# Editing a helical minibinder against an Asgard molybdopterin dinucleotide-binding domain protein

The surface this binder covers has three parts: a helix near the target's C-terminus with exposed leucine and methionine, a patch nearer the N-terminus built around leucines and a tyrosine, and between them a stretch offering proline, asparagine, valine and backbone polar groups. The target is a molybdopterin dinucleotide-binding domain-containing protein from the Asgard group.

Target sequence: MNDEGVNVVLTSGRTLKQGRGMELGKLNQEYIDAVAICEIDKSTFSALGVEEGDPVRIETTYGSVVVRSALDRRAEPGVAFIPCGPYANVILDSDTSESGMPGFKTMDAKILPAKGESILSTEELLKIMTEGS

The binder has 68 residues and lays two helices across that surface.

Starting design: SRLRRIRRKARKLLKMLRAVEAAAEEAKGEGGEEARRLGEAFMDIMDRIDALLREYRKYLKDAAEDDQ

Backbone model:
Amino acid sequence: MNDEGVNVVLTSGRTLKQGRGMELGKLNQEYIDAVAICEIDKSTFSALGVEEGDPVRIETTYGSVVVRSALDRRAEPGVAFIPCGPYANVILDSDTSESGMPGFKTMDAKILPAKGESILSTEELLKIMTEGS
Amino acid sequence: SRLRRIRRKARKLLKMLRAVEAAAEEAKGEGGEEARRLGEAFMDIMDRIDALLREYRKYLKDAAEDDQ
């Protein structure tokens, strides 16, 4: 493991998005809560020194993104999961169609504590593309 | 250029997102079909943002290969 961050194998997949019910007032926040999350094994949590729910930064060769951490008690050591969605697309290779091998064509990533950093809104993600930054 | 096209799509999605959010605020408490339609429109916009981010990442990768 690295001293400042923890190297993991980052996986991604679709999650079921259940119906919203009739309440519309928190659509954006409910979506962010569902997809701006990284599920991490306990040993990685211990090495990071963060608590469940704390923000973490995920870095790959494609970029970095801050998401909420969550403990996955079933995760194998050194394996992390991020749901498919706009946050994952900041850091994952979009060439999965050439791989054809799910689960074994995952990406190396580094997870770091993200003390006091905020998770970008979906509008802020869109603005990255409009401004070219 | 392709970047300009991506930026236009992103601006359109931003307008659509703001419109759906505004409509959802106005429809607060109505329920029923209007609430379902707005929720579905929101999720469609999220799917489009996801796809556009993938398109943007591919553009950046292709541009790096073409420059060298």

All structures and effects described here come from computational prediction, and none is measured. Each variant is made from, and compared with, the best design so far, called the incumbent.

## 1. A10L

Let's talk about A10L. It is predicted to hurt binding. Binder A10, in helix 1, sits against target M129, and with leucine there the binder cannot be placed reliably. A plausible reading is that the space fits a methyl group but little more. The starting design remains the incumbent.

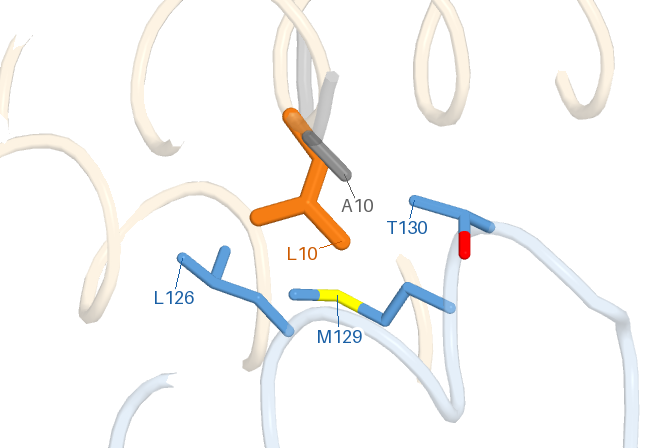
A10L laid onto the earlier design's pose near target L126, M129 and T130, with the old side chain gray, the new one orange and target residues blue. Only one of the repeated predictions is pictured each time, with dashes for its possible hydrogen bonds; some don't hold up in repeat predictions, and the text doesn't count them.

## 2. Y56D

If Y56D is applied, predicted binding goes down sharply. Binder Y56, in helix 2, also rests on target M129. The variant has no dependable pose, but swapping a broad ring for a short carboxylate probably removes cover from the methionine and puts charge beside a nonpolar surface. The edit is dropped.

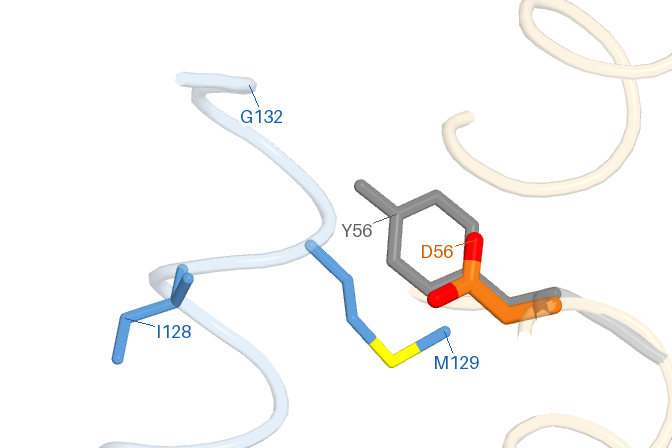
Y56D beside target I128, M129 and G132.

## 3. A35V, R54N and R57Y

Modelled binding under A35V, R54N and R57Y is impaired. Binder V35 keeps alanine's contact with target L24. Binder R54 lies against target N89, whereas asparagine only grazes N89 and S94. Tyrosine at binder position 57 retains target V90 but loses Y62 and arginine's hydrogen bonds to the N89 and L92 backbone. Binder R7 also loses its bond to the target M129 backbone. Thinner contact overall may be the cause, though no single edit can be blamed, and none is kept.

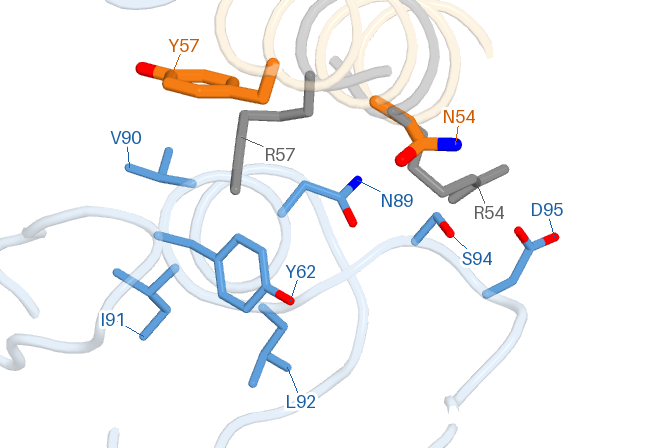
R57Y and R54N near target Y62, N89, V90, L92 and S94.

## 4. R18Q

Next is R18Q, which is expected to hurt binding. Binder R18, in helix 1, forms a salt bridge with target E123 while sitting near the like-charged K127. Neutral glutamine would remove both attraction and repulsion. The attraction may matter more, although there is no trustworthy pose to check. Arginine stays.

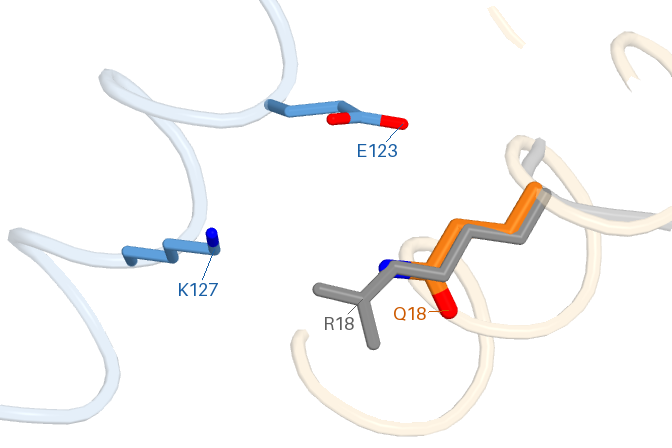
R18Q with target E123 and K127.

## 5. L13K, L38F and K58S

If L13K, L38F and K58S are applied, computed binding falls steeply. Binder L13 touches target L126, binder L38 touches target L24, and binder K58 has no lasting partner. The variant's placement is uncertain. Charge against a leucine, or an oversized ring at position 38, could each be responsible. The incumbent stands.

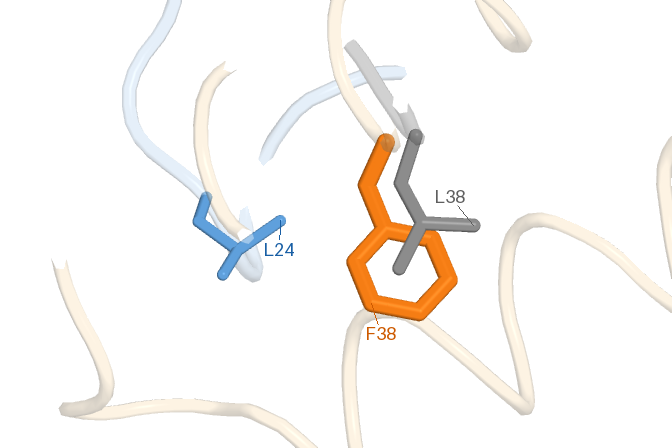
Binder edit L38F next to target L24.

## 6. A24L, G31F and K58T

Predicted binding under A24L, G31F and K58T is impaired. Binder A24 nestles against target L24, while binder G31, in the loop, and K58 make no consistent contact. No reliable pose emerges. Leucine might crowd the interface, or losing glycine might strain the turn between the helices. All three are discarded.

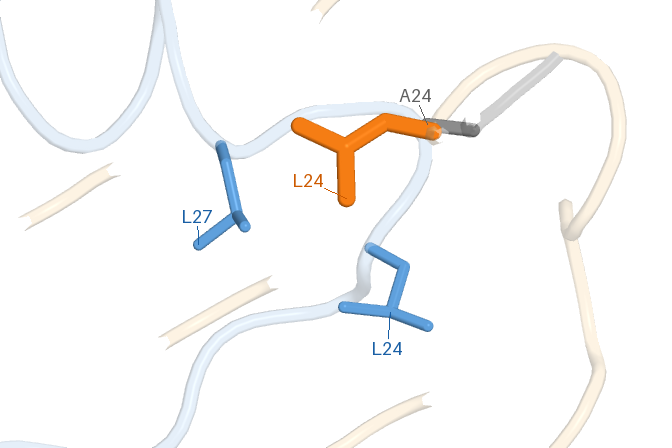
Binder edit A24L near target L24 and L27.

## 7. R18K

Consider R18K, which is predicted to weaken binding. Lysine keeps the salt bridge to target E123 and no longer sits close to target K127, so the contacts don't explain the loss. Together with R18Q, this suggests that arginine's reach or its forked guanidinium group matters beyond charge alone. R18 is retained.

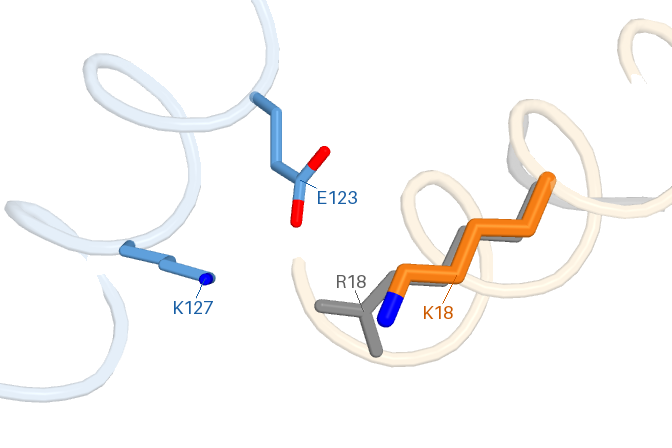
R18K with target E123 and K127.

## 8. A24L and F42S

With A24L and F42S applied, expected binding drops a long way. Binder F42, in helix 2, spans target L27, N28 and Y31, near where binder A24 meets target L24. The variant cannot be positioned with confidence. Serine would leave much of that patch uncovered, but A24L appears in another losing variant and may share the blame. Neither is kept.

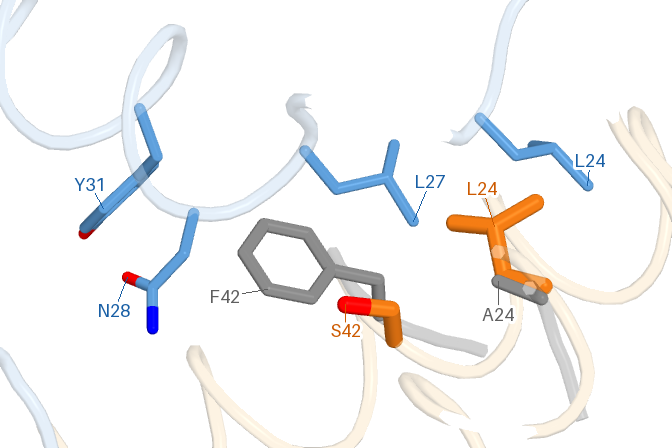
F42S and A24L laid onto the earlier design's pose, with target L24, L27, N28 and Y31.

## 9. I49V

Computed binding under I49V is improved. Both side chains, midway along helix 2, contact target L126, and binder R7 loses a hydrogen bond to the target M129 backbone. Those contacts offer no clear reason for the gain; perhaps one less carbon lets the helix settle more comfortably. This variant becomes the incumbent.

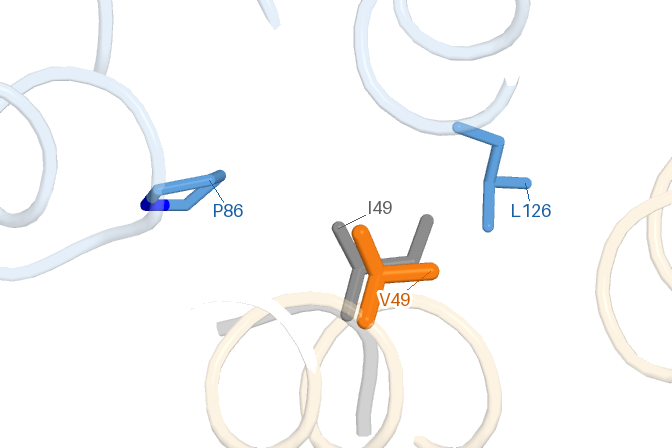
I49V near target P86 and L126.

## 10. M43D, L52I and L53G

Let's take M43D, L52I and L53G together. They hurt predicted binding. Binder M43 lies on target M22 and Y31, while aspartate merely brushes target K17, Q18 and G19. Binder I52 keeps leucine's contact with target M129. Binder L53 presses on target P86 and M129, whereas glycine hardly reaches the target. Neighbouring contacts shift both ways, but removing two large nonpolar side chains is the likely cost. The edits are dropped.

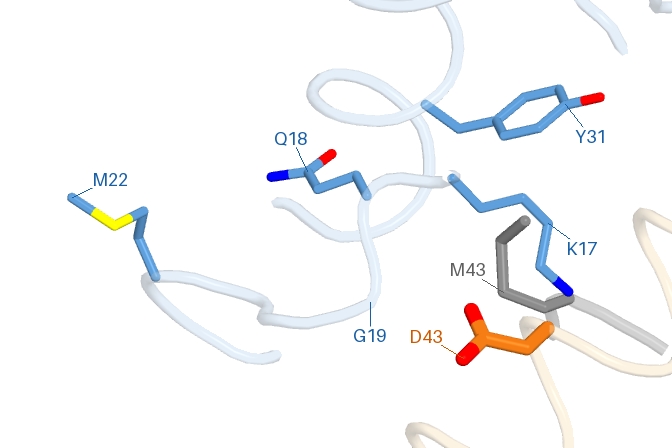
M43D with target K17, Q18, G19, M22 and Y31.

## 11. M46G

If M46G is applied, modelled binding goes down dramatically. Binder M46 bridges target Y31 and T122, linking two parts of the site. Glycine yields no convincing pose, probably because it both leaves a cavity and loosens helix 2. Methionine stays.

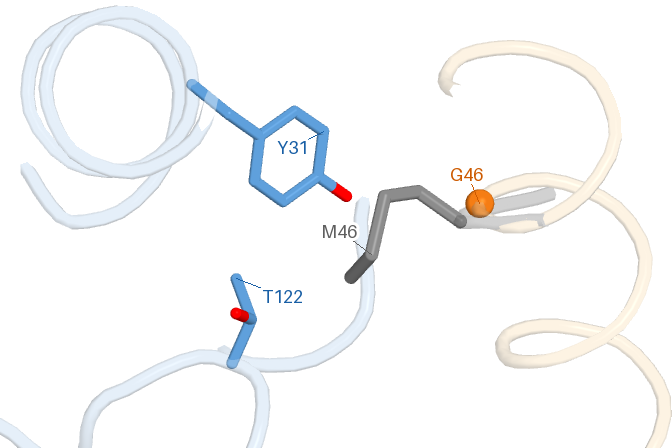
M46G laid onto the earlier design's pose, with target Y31 and T122.

## 12. E21L and R57M

Predicted binding under E21L and R57M is improved. Binder E21, in helix 1, sits near the similarly negative target E123; leucine removes that pairing and contacts target N28. Binder M57 keeps target V90 while giving up arginine's contact with S94 and its backbone hydrogen bonds, so those appear dispensable here. Binder L17 also gains target L126, and binder K61 forms a salt bridge with target D93. Relieved repulsion is a reasonable explanation, though neither edit is isolated. Both enter the incumbent.

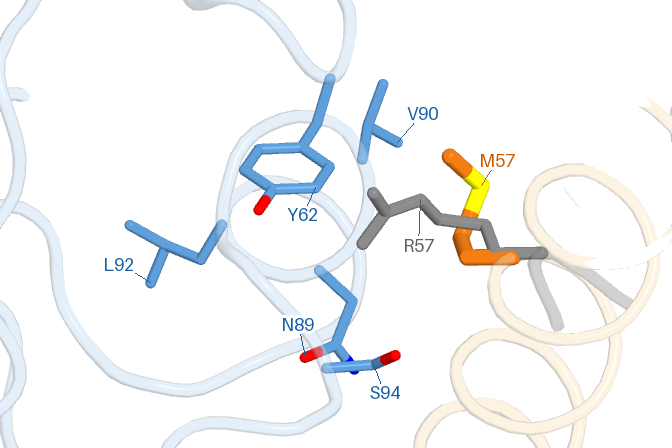
R57M near target Y62, N89, V90, L92 and S94.

## 13. D50S

Now for D50S, which is computed to help binding. Binder D50 touches target G85 and hydrogen-bonds to N89. Serine keeps the backbone-mediated bond to N89, loses the other, and adds target P86. Binder L53, R54 and K61 pick up target V90, S94 and Y62 respectively, while a few contacts vanish, including the bridge to target D93. A small neutral hydroxyl is probably easier to bury here than a carboxylate. The edit is carried forward.

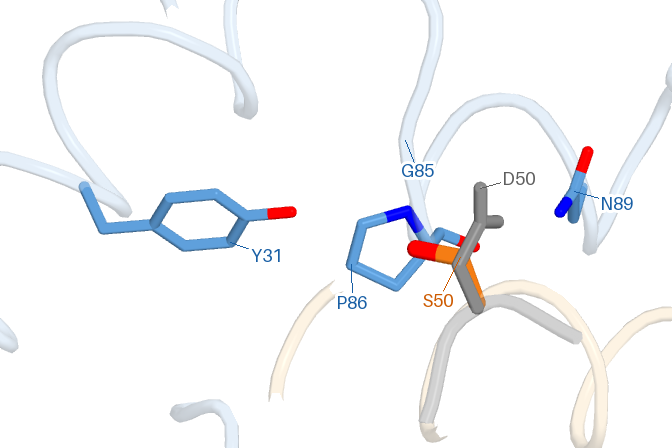
D50S with target Y31, G85, P86 and N89.

## 14. G39R and A51S

If G39R and A51S are applied, predicted binding goes up. Binder G39 scarcely meets target L24, but arginine lies against it and hydrogen-bonds to the target M22 backbone. Binder M43 gains target G19 too. Binder position 51 only skims target N89 either way. The contacts point toward R39, without separating its effect from that of S51. The incumbent takes both.

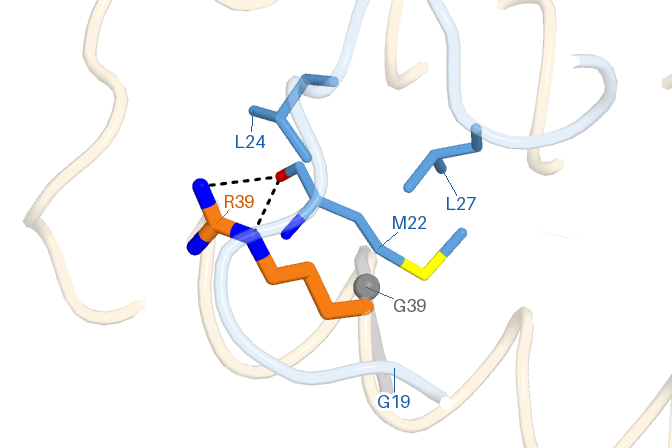
G39R near target G19, M22, L24 and L27.

## 15. V49T, L52F and K61I

Expected binding under V49T, L52F and K61I is severely impaired. These helix 2 positions keep their respective target partners, L126, M129 and Y62. Binder L3 loses target S133 and a few contacts appear elsewhere, which hardly accounts for so large a fall. A hydroxyl against leucine, a crowded ring or the lost charge could contribute. The incumbent is unchanged.

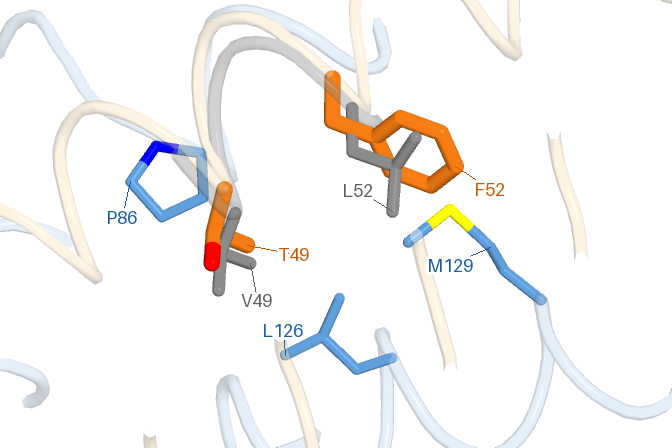
V49T and L52F with target P86, L126 and M129.

## 16. R7K, E25K and L53M

Let's look at R7K, E25K and L53M. They help modelled binding. Binder K7 keeps target T130 but loses arginine's bond to the G132 backbone, and binder position 25 goes from grazing target L24 to no stable contact. Binder M53 retains leucine's partners, target P86, V90 and M129, and adds N89 and L125. Binder S50 gains hydrogen bonds to target N89 and the G85 backbone. Flexible methionine plausibly fills this hollow better, though the credit belongs to the set. All three are kept.

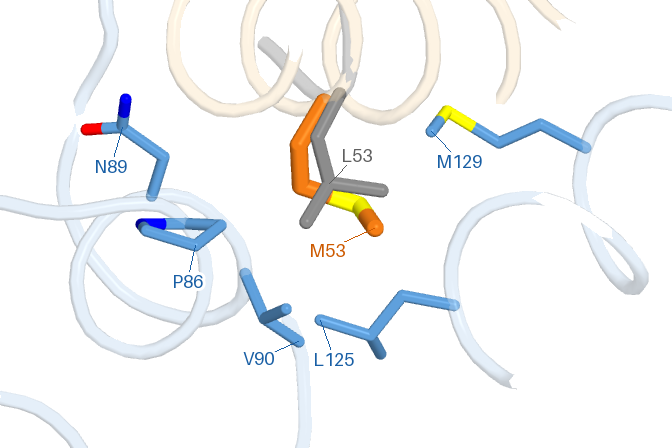
L53M among target P86, N89, V90, L125 and M129.

## 17. E34L and M53R

If E34L and M53R are applied, computed binding goes down. Binder position 34 has no regular target partner in either form. Binder R53 still reaches target V90, L125 and M129 and hydrogen-bonds to the P86 backbone, but loses methionine's packing against P86 and N89. Binder K61 loses target Y62, while a few contacts form elsewhere. Burying charge in a mostly nonpolar hollow may outweigh those gains, although E34L could also contribute. Neither is kept.

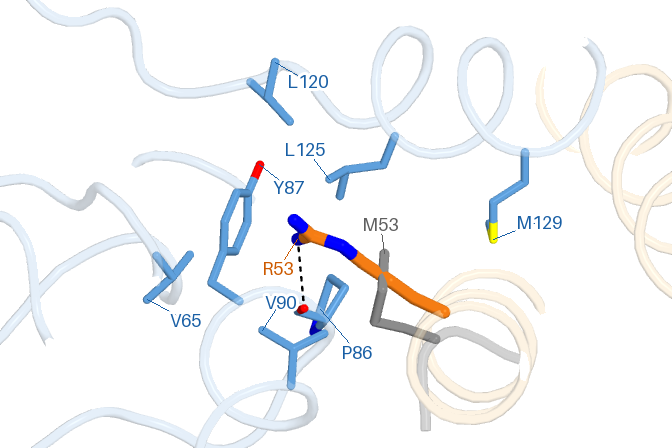
M53R among target P86, Y87, V90, L125 and M129.

## The resulting design and what the target wants

The best design overall is variant 16, carrying R7K, E21L, E25K, G39R, I49V, D50S, A51S, L53M and R57M. Its predicted binding is far better than the start's, and its interface is modelled with confidence.

Final design: SRLRRIKRKARKLLKMLRAVLAAAKEAKGEGGEEARRLREAFMDIMDRVSSLMREYMKYLKDAAEDDQ

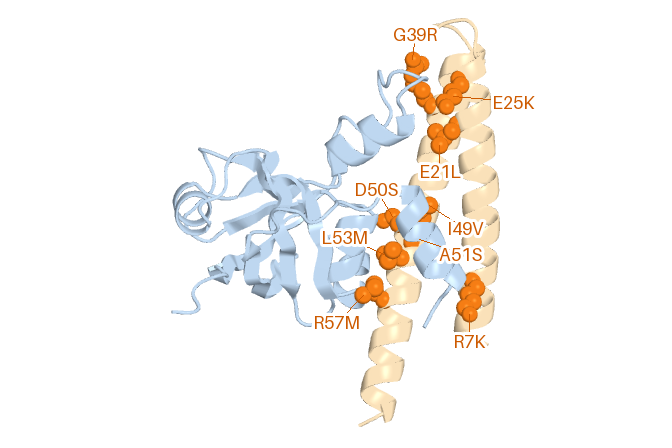
The whole final complex, with the target pale blue, the binder pale orange and side chains that differ from the start as orange spheres.

The predictions favor a largely nonpolar face on helix 2. Single edits support binder M46 across target Y31 and T122, a compact V49 against target L126, and aromatic Y56 on target M129. Combined edits suggest keeping binder F42 and M43 over target Y31, and methionine at 53 in the hollow lined by target P86, V90 and L125.

Polar residues are favored at particular spots: binder R18 opposite target E123, a small neutral S50 beside target G85 and N89, and probably R39 reaching the target M22 backbone. On helix 1, the predictions prefer alanine to leucine at 10 and, less certainly, leucine to an acid at 21. They disfavor glycine in place of the large packing residues, charge against the nonpolar patches, and replacing R18 even with lysine.